# Binder variants against a Plasmodium thioredoxin-like protein

Target, a thioredoxin-like protein from Plasmodium: MNAFLLLAIVFSFLGFCRSEHNGTPGGNPAQKHQVISNAQELITKIDAEPVKSQYVTYIYHSSICSYCTKVTDSIKGNQHVEIIDFHEDSNLEELVQTEKPIVVLMKNINKGSSIDRSIFFAELNEKGGKIQVPALEIHDFIMYESDEIIKFYKHLIEKVGGGEGDSEESQEE

Starting design, an 80-residue minibinder: SIDADFNEPSGLVIEEYEGRAAKIGYNNPKAIKLKLKLGSKFKAFRKEAKKLKAKGEDAKAAKIMYDLMKELSKDVKALN

The predicted pose of the binder on its target:
């Protein structure tokens, strides 16, 4: 074990927990994912797609980051949401067999196997252009900022819960 | 920077290598070959990333780094 290298790893983890202050990454020509700057923009893109029975999402997160905890606390225990730890060798088909319409797959960058953390770290850097948590991934979109991520999940929860509220549409209007 | 963004994921791959190599023996031929591959690949990436950054192609460097971490992580996981 290289003690010098191990020490550098430990100090690096604390630098990635941030509240976004409007420094969205610039355009990166080789980047396959589109970085979205706010919840309303992401909502518009997702709502333009056909309605799905299940929305599969990922959160890049650190368990020592209060902004990450703020996001998870805002959605845990919700009847429509399943939160599942994700690993680089996970079988996605098995993970999404829940009946819940919103799946939140947690990509932890500070705990778990060193391989998981290495891959998720490099993956976030490639997809989003910066290593900052929390970060939401849905489809080919990346969105930073805990408050925006919370707004987006609130919208998704209302969207899927509207199926139950549709018995109310009989009164509509 | 490229150097800061690379040190974290490469260090994690090295950490996993060290744990597995300690179990099978550092003198195991597979462990020796992989250690040489890690060193060679990290050095080559740092050189290429520096060139790409000088041309303003940071996104290409990030993709190469991600692909490299996936490749080397697979190799390290096979070290059992």
């Amino acid at each position: 074990m290289n003690a010098f290298l191990l020490l550098a790893i430990v100090f690096s983890f604390l630098g990635f927990c941030r509240s976004e202050h409007n420094g969205t990454p610039g355009g990166n020509p080789a980047q396959k994912h589109q970085v979205i700057s706010n919840a309303q923009e992401l909502i518009t893109k997702i709502d333009a797609e056909p309605v799905k029975s299940q929305y599969v999402t990922y959160i890049y997160h650190s368990s020592i980051c209060s902004y990450c905890t703020k996001v998870t606390d805002s959605i845990k225990g919700n009847q429509h949401v399943e939160i599942i730890d994700f690993h680089e060798d996970s079988n996605l088909e098995e993970l999404v067999q829940t009946e819940k319409p919103i799946v939140v797959l947690m990509k932890n960058i500070n705990k778990g196997s060193s391989i998981d953390r290495s891959i998720f770290f490099a993956e976030l850097n490639e997809k989003g252009g910066k290593i900052q948590v929390p970060a939401l991934e849905i489809h080919d979109f990346i969105m930073y900022e805990s408050d925006e991520i919370i707004k987006f999940y609130k919208h998704l929860i209302e969207k899927v819960g509207g199926g139950e509220g549709d018995s109310e549409e009989s009164q509509e209007e | 920077s490229i150097d800061a963004d690379f040190n974290e994921p490469s260090g994690l791959v090295i950490e996993e290598y060290e744990g597995r190599a300690a179990k099978i023996g550092y003198n195991n031929p597979k462990a020796i070959k992989l250690k040489l591959k890690l060193g060679s690949k990290f050095k080559a990436f740092r050189k290429e990333a520096k060139k790409l950054k000088a041309k303003g192609e940071d996104a290409k460097a990030a993709k190469i780094m991600y692909d490299l971490m996936k490749e080397l992580s697979k190799d390290v996981k096979a070290l059992n």

The site centres on a helical stretch of the target from S114 to E126. In the starting design, binder helix 1 lies against target S114, I115, R117, S118 and F121. Binder helix 3 covers target I115, I119, A122, E123, N125 and E126 and reaches E88 in a loop.

All structures and effects here are computational: a prediction, not an experiment, decides each outcome. Each candidate is compared with the baseline, the best design up to that point.

## 1. E8D+A59K

Binder E8, in helix 1, hydrogen-bonds to target S12 and rests against F121, while binder A59, in helix 3, only grazes target Q31. When E8D+A59K is introduced into the baseline, predicted binding declines. The candidate cannot be placed reliably on the target. The shorter aspartate may fall short of the glutamate's partners, but the two mutations cannot be judged separately.

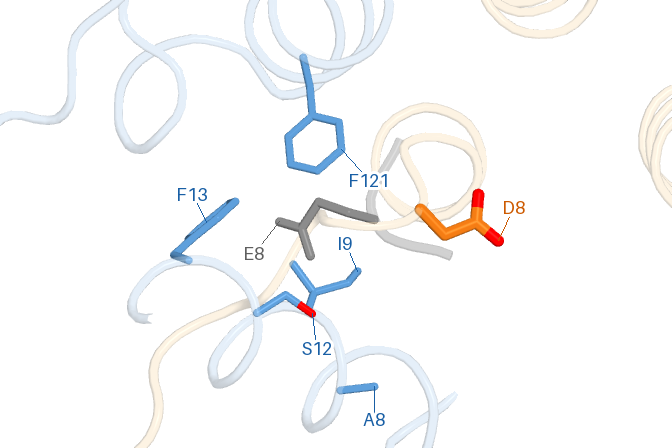
E8D overlaid on the baseline pose, with the old side chain gray, the new one orange and target residues, including S12 and F121, blue. Each close-up shows one of several predicted models, with close polar atoms joined by dashes; a bond that most other predictions lack is treated as absent in the text.

## 2. K63L

Binder K63, in helix 3, makes marginal contact with target E126. The likely effect of K63L is weaker predicted binding. No dependable complex emerges, so it is only an inference that a positive charge suits this acidic neighbour better than leucine does.

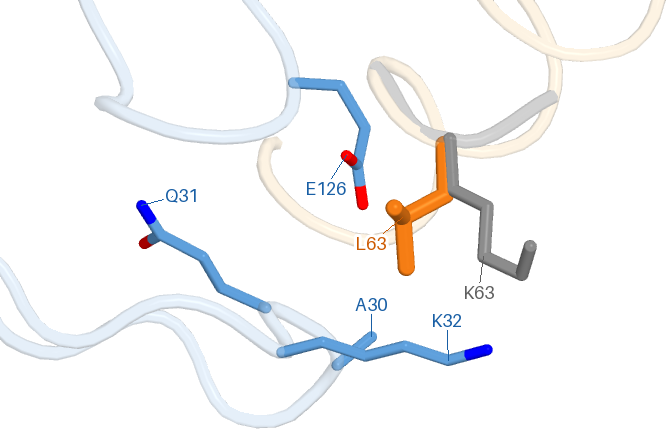
K63L overlaid on the baseline pose, with target Q31, K32 and E126.

## 3. D5V

Binder D5, in helix 1, sits just within reach of target F121, N125 and I131. D5V is predicted to disfavor complex formation. The binder's position becomes uncertain, leaving no contacts to explain the decline.

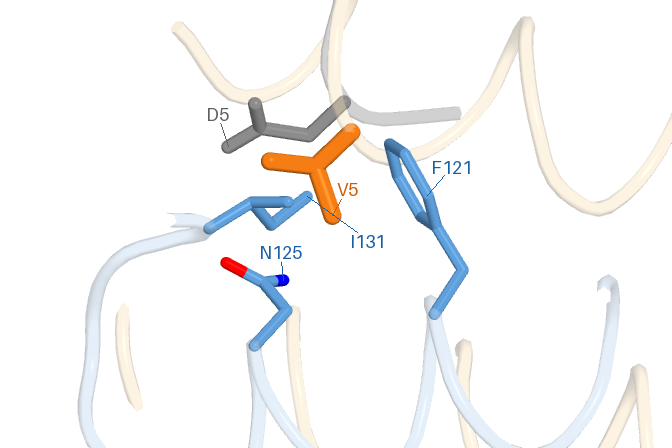
D5V overlaid on the baseline pose, with target F121, N125 and I131.

## 4. E16L

Binder E16, in helix 1, lies against target I115. When E16L is introduced, modelled binding declines. Leucine would seem a natural partner for isoleucine, and without a reliable structure the cause remains open.

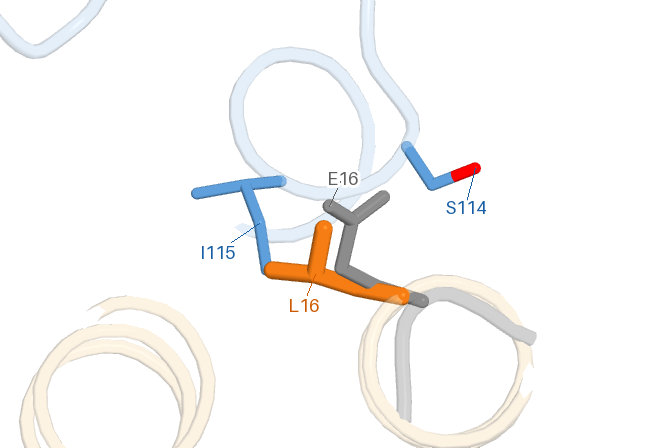
E16L overlaid on the baseline pose, with target S114 and I115.

## 5. V13S

Binder V13, in helix 1, brushes target S118. The expected effect of V13S is that binding gets weaker. The serine's contacts cannot be assigned, though losing a nonpolar side chain may loosen packing beside the interface.

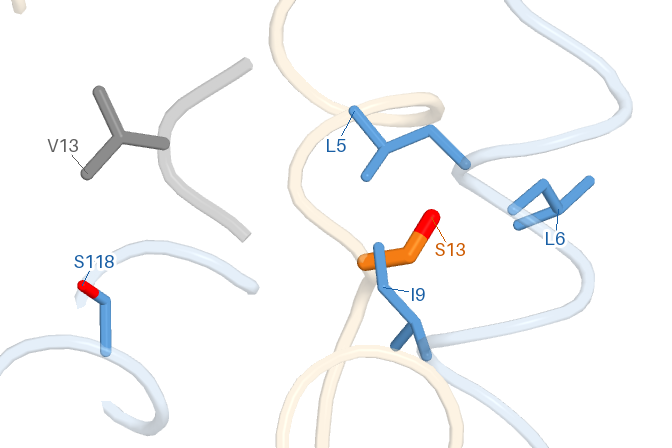
V13S overlaid on the baseline pose, with target L5, I9 and S118.

## 6. L12M

Binder L12, in helix 1, nests among target S114, R117 and S118. L12M likely disfavors formation of the modelled complex, and the starting design remains the baseline. The candidate has no well-defined placement. Branched leucine may fit this spot better than the longer, more flexible methionine.

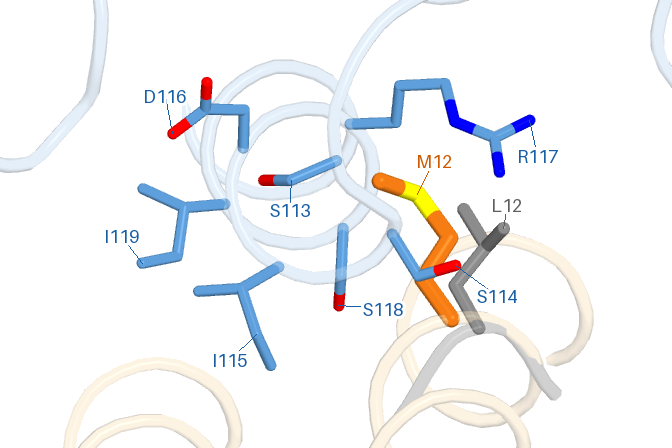
L12M overlaid on the baseline pose, with target S114, R117 and S118.

## 7. E8K+M69I

Binder E8 contacts target S12 and F121, and binder M69, in helix 3, rests on target A122. When E8K+M69I is introduced, predicted binding improves greatly, and this candidate becomes the baseline.

K8 keeps the hydrogen bond to target S12 and packs against F13 as well as F121. I69 spreads across target S118, I119 and A122. Broader nonpolar contact from both helices plausibly underlies the gain, but neither mutation can be credited alone.

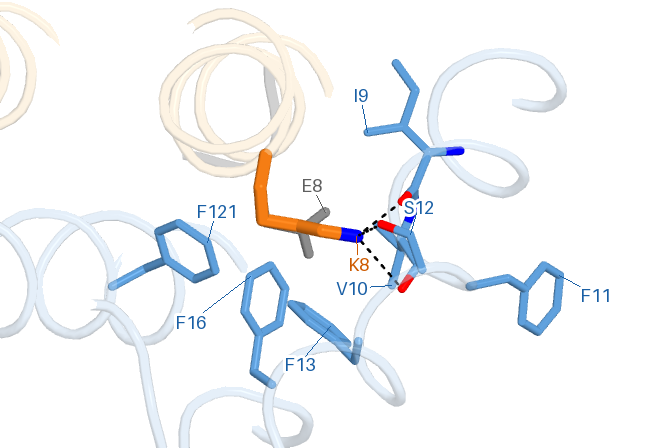
E8K with target S12, F13 and F121.

## 8. P9F+M65K

Binder P9, in helix 1, sits against target S118 and F121 and makes a backbone hydrogen bond to S118. Binder M65, in helix 3, covers target A122 and N125. The likely effect of P9F+M65K is much weaker predicted binding, and the pair is dropped.

No trustworthy arrangement of the complex remains. Phenylalanine may be too bulky for the proline's place, or lysine may bring a charge into a packed region, and either could account for the loss.

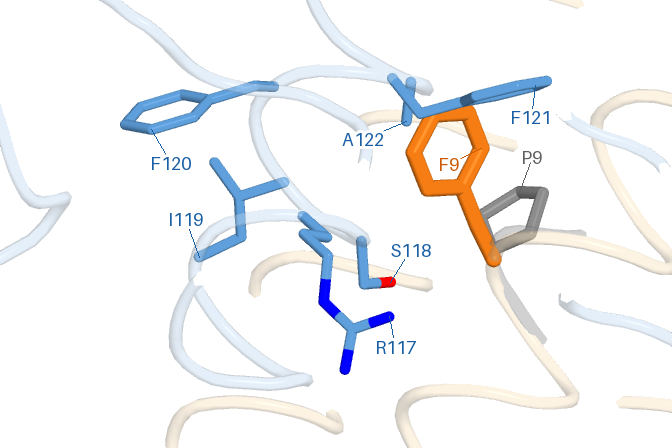
P9F overlaid on the baseline pose, with target S118, F121 and A122.

## 9. K8Y

Binder K8 hydrogen-bonds to target S12 and lies along F13 and F121. K8Y is predicted to favor complex formation and is carried forward.

Y8 packs against target A8 and F121, exchanging the bond to S12 for one to the backbone of target I109. Tyrosine probably suits the position because it offers a ring to the nonpolar surface and a hydroxyl to the loop backbone.

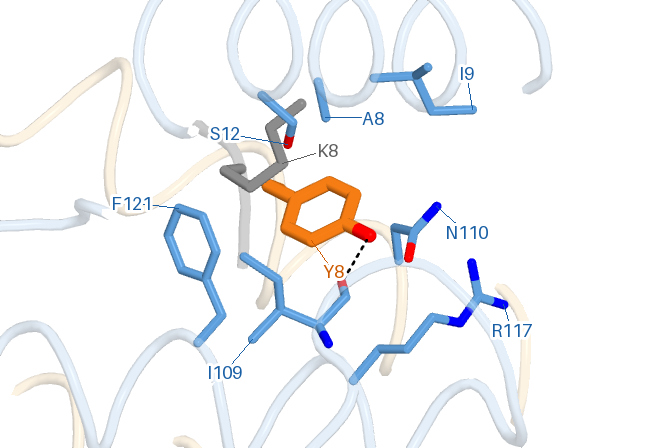
K8Y with target A8, S12, I109 and F121.

## 10. N7D+P9V

Binder N7, in helix 1, has no persistent target contact, whereas binder P9 engages target S118 and F121. When N7D+P9V is introduced, computed binding declines, and the baseline stands.

D7 also lacks a steady partner. V9 retains the packing but loses the backbone hydrogen bond to target S118. Elsewhere, binder D5 settles against target F121 and binder M65 leaves target N125. A shift in seating around position 9 is a plausible cause, although the added charge at position 7 cannot be excluded.

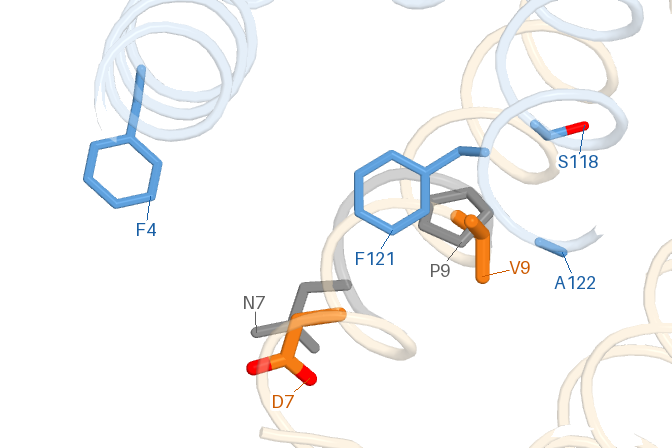
N7D+P9V with target S118, F121 and A122.

## 11. I14L

Binder I14, in helix 1, makes no lasting contact with the target. The expected effect of I14L is that binding gets neither stronger nor weaker, and it is not retained. L14 likewise stays off the interface, which probably explains why this conservative exchange is tolerated.

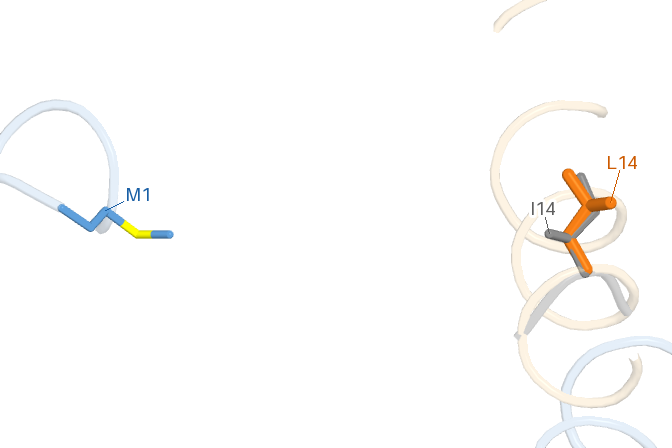
I14L with target M1.

## 12. Y66I

Binder Y66, in helix 3, lies across target A122, E123 and E126 and hydrogen-bonds to E123. Y66I is predicted to disfavor complex formation strongly, so tyrosine stays.

I66 touches the same three residues plus target I119, but its side chain cannot form the hydrogen bond. Packing also shifts along helix 3: binder A62 and K63 meet target E126 and binder K70 meets target I119, while binder I69 loses target A122 and binder S73 loses target I119. The added contacts apparently do not make up for the lost bond and altered seating.

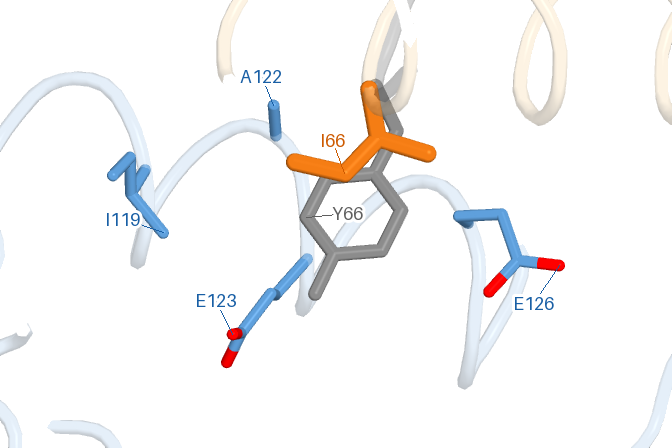
Y66I with target I119, A122, E123 and E126.

## 13. D5V

In a baseline that now carries Y8 and I69, binder D5 still only skims target F121, N125 and I131. When D5V is introduced here, predicted binding improves, and the mutation is kept.

V5 rests against target N125, and binder A62 gains contact with target E126. The same mutation is unfavorable in candidate 3, so its value depends on the surrounding design. Valine may help only once Y8 and I69 have settled the binder against the site.

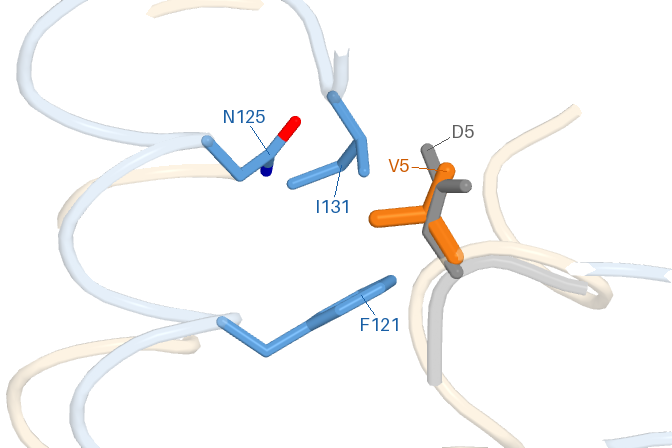
D5V with target F121, N125 and I131.

## 14. K63R

Binder K63 remains in slight contact with target E126. The likely effect of K63R is no clear change in predicted binding, and the baseline keeps lysine. R63 forms a salt bridge with target E126, but binder A62 loses its contact with that residue. The two changes may offset each other, or a salt bridge at the edge of the site may simply contribute little.

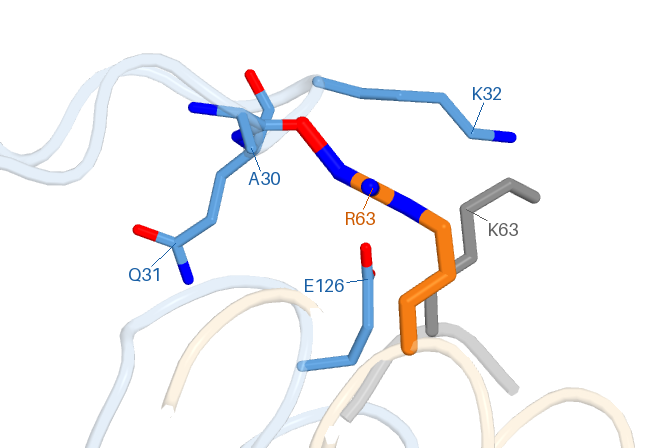
K63R with target Q31, K32 and E126.

## 15. Y66W

Binder Y66 spans target A122, E123 and E126, with a hydrogen bond to E123. Y66W is expected to disfavor complex formation by a wide margin and is set aside.

W66 keeps the packing and adds target I119, but the hydrogen bond disappears. Also lost are the backbone bond from binder P9 to target S118, a salt bridge from binder E15 to target R117, and the contact of binder A62 with target E126. The larger ring may displace the binder enough to disturb both helices. Isoleucine and tryptophan both forfeit the bond to E123, which suggests that the tyrosine hydroxyl matters.

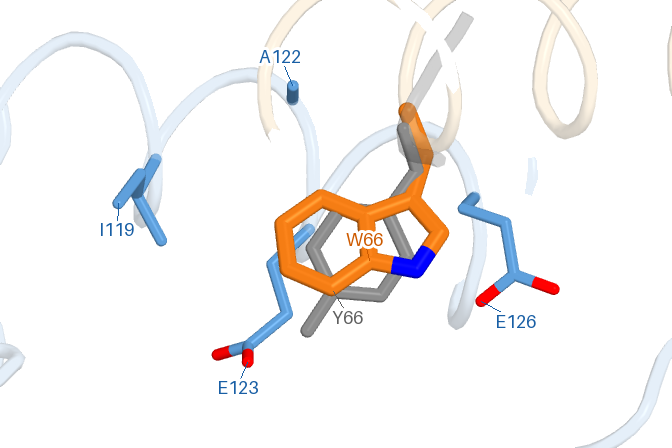
Y66W with target I119, A122, E123 and E126.

## 16. V5I

Binder V5 rests on target N125. When V5I is introduced, modelled binding holds steady, and valine is retained. I5 makes only glancing contact with target F121 and N125, so its extra carbon appears to find no useful packing.

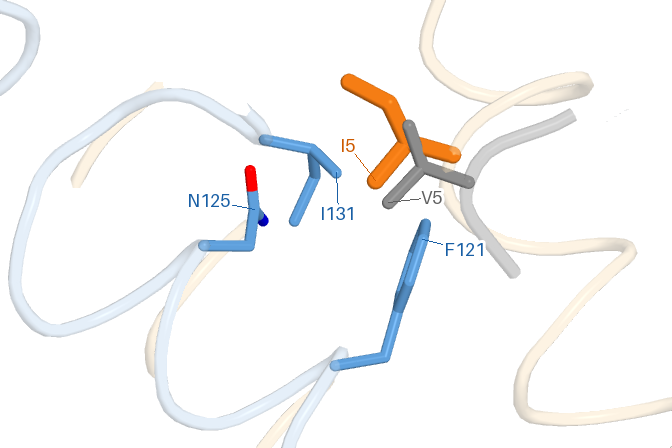
V5I with target F121, N125 and I131.

## Final design and preferences of the site

The best design is candidate 13, which carries D5V+E8Y+M69I relative to the start. Its predicted binding is far better than that of the starting design, and its interface is modelled with confidence.

Final sequence: SIDAVFNYPSGLVIEEYEGRAAKIGYNNPKAIKLKLKLGSKFKAFRKEAKKLKAKGEDAKAAKIMYDLIKELSKDVKALN

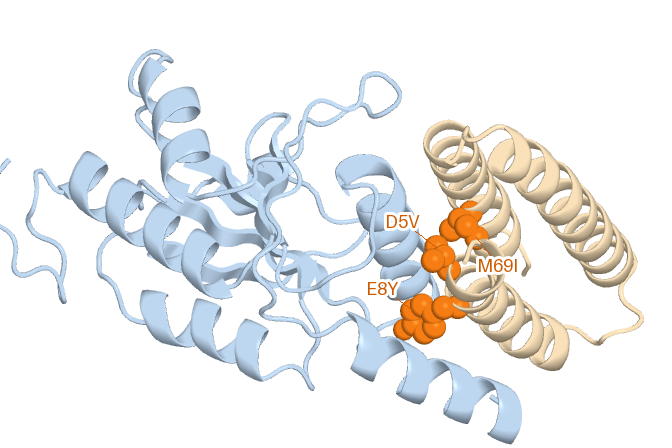
The final complex, with the target pale blue, the binder pale orange and the side chains that differ from the start as orange spheres.

The predictions favor a binder that packs two helices along the target's S114 to E126 stretch and secures them with specific hydrogen bonds. On binder helix 1, position 8 does best with tyrosine, which in the final complex lies against target I9, F13 and F121 and bonds to the I109 backbone. Proline at 9 and leucine at 12 fit around target S118. Glutamate at 15 pairs with target S114 and R117, and glutamate at 16 rests on target I115. Position 5 favors valine or isoleucine, a benefit seen only with binder Y8 and I69 present.

On binder helix 3, the clearest preference is for tyrosine at 66, bonded to target E123. Isoleucine at 69 covers target S118, I119 and A122, although it is never tested alone. Binder A62, M65 and S73 add packing, and binder K77 forms a salt bridge with target E88. Position 63 accepts lysine or arginine.

The predictions argue against trading binder Y66 for a side chain that packs without its hydrogen bond. They also disfavor the pairs P9F+M65K and N7D+P9V and, at least in the starting design, E8D+A59K, L12M, V13S, E16L and K63L. Extra bulk or hydrophobicity is not enough on this surface: the favored variants add packing while preserving the hydrogen bonds to target S118 and E123.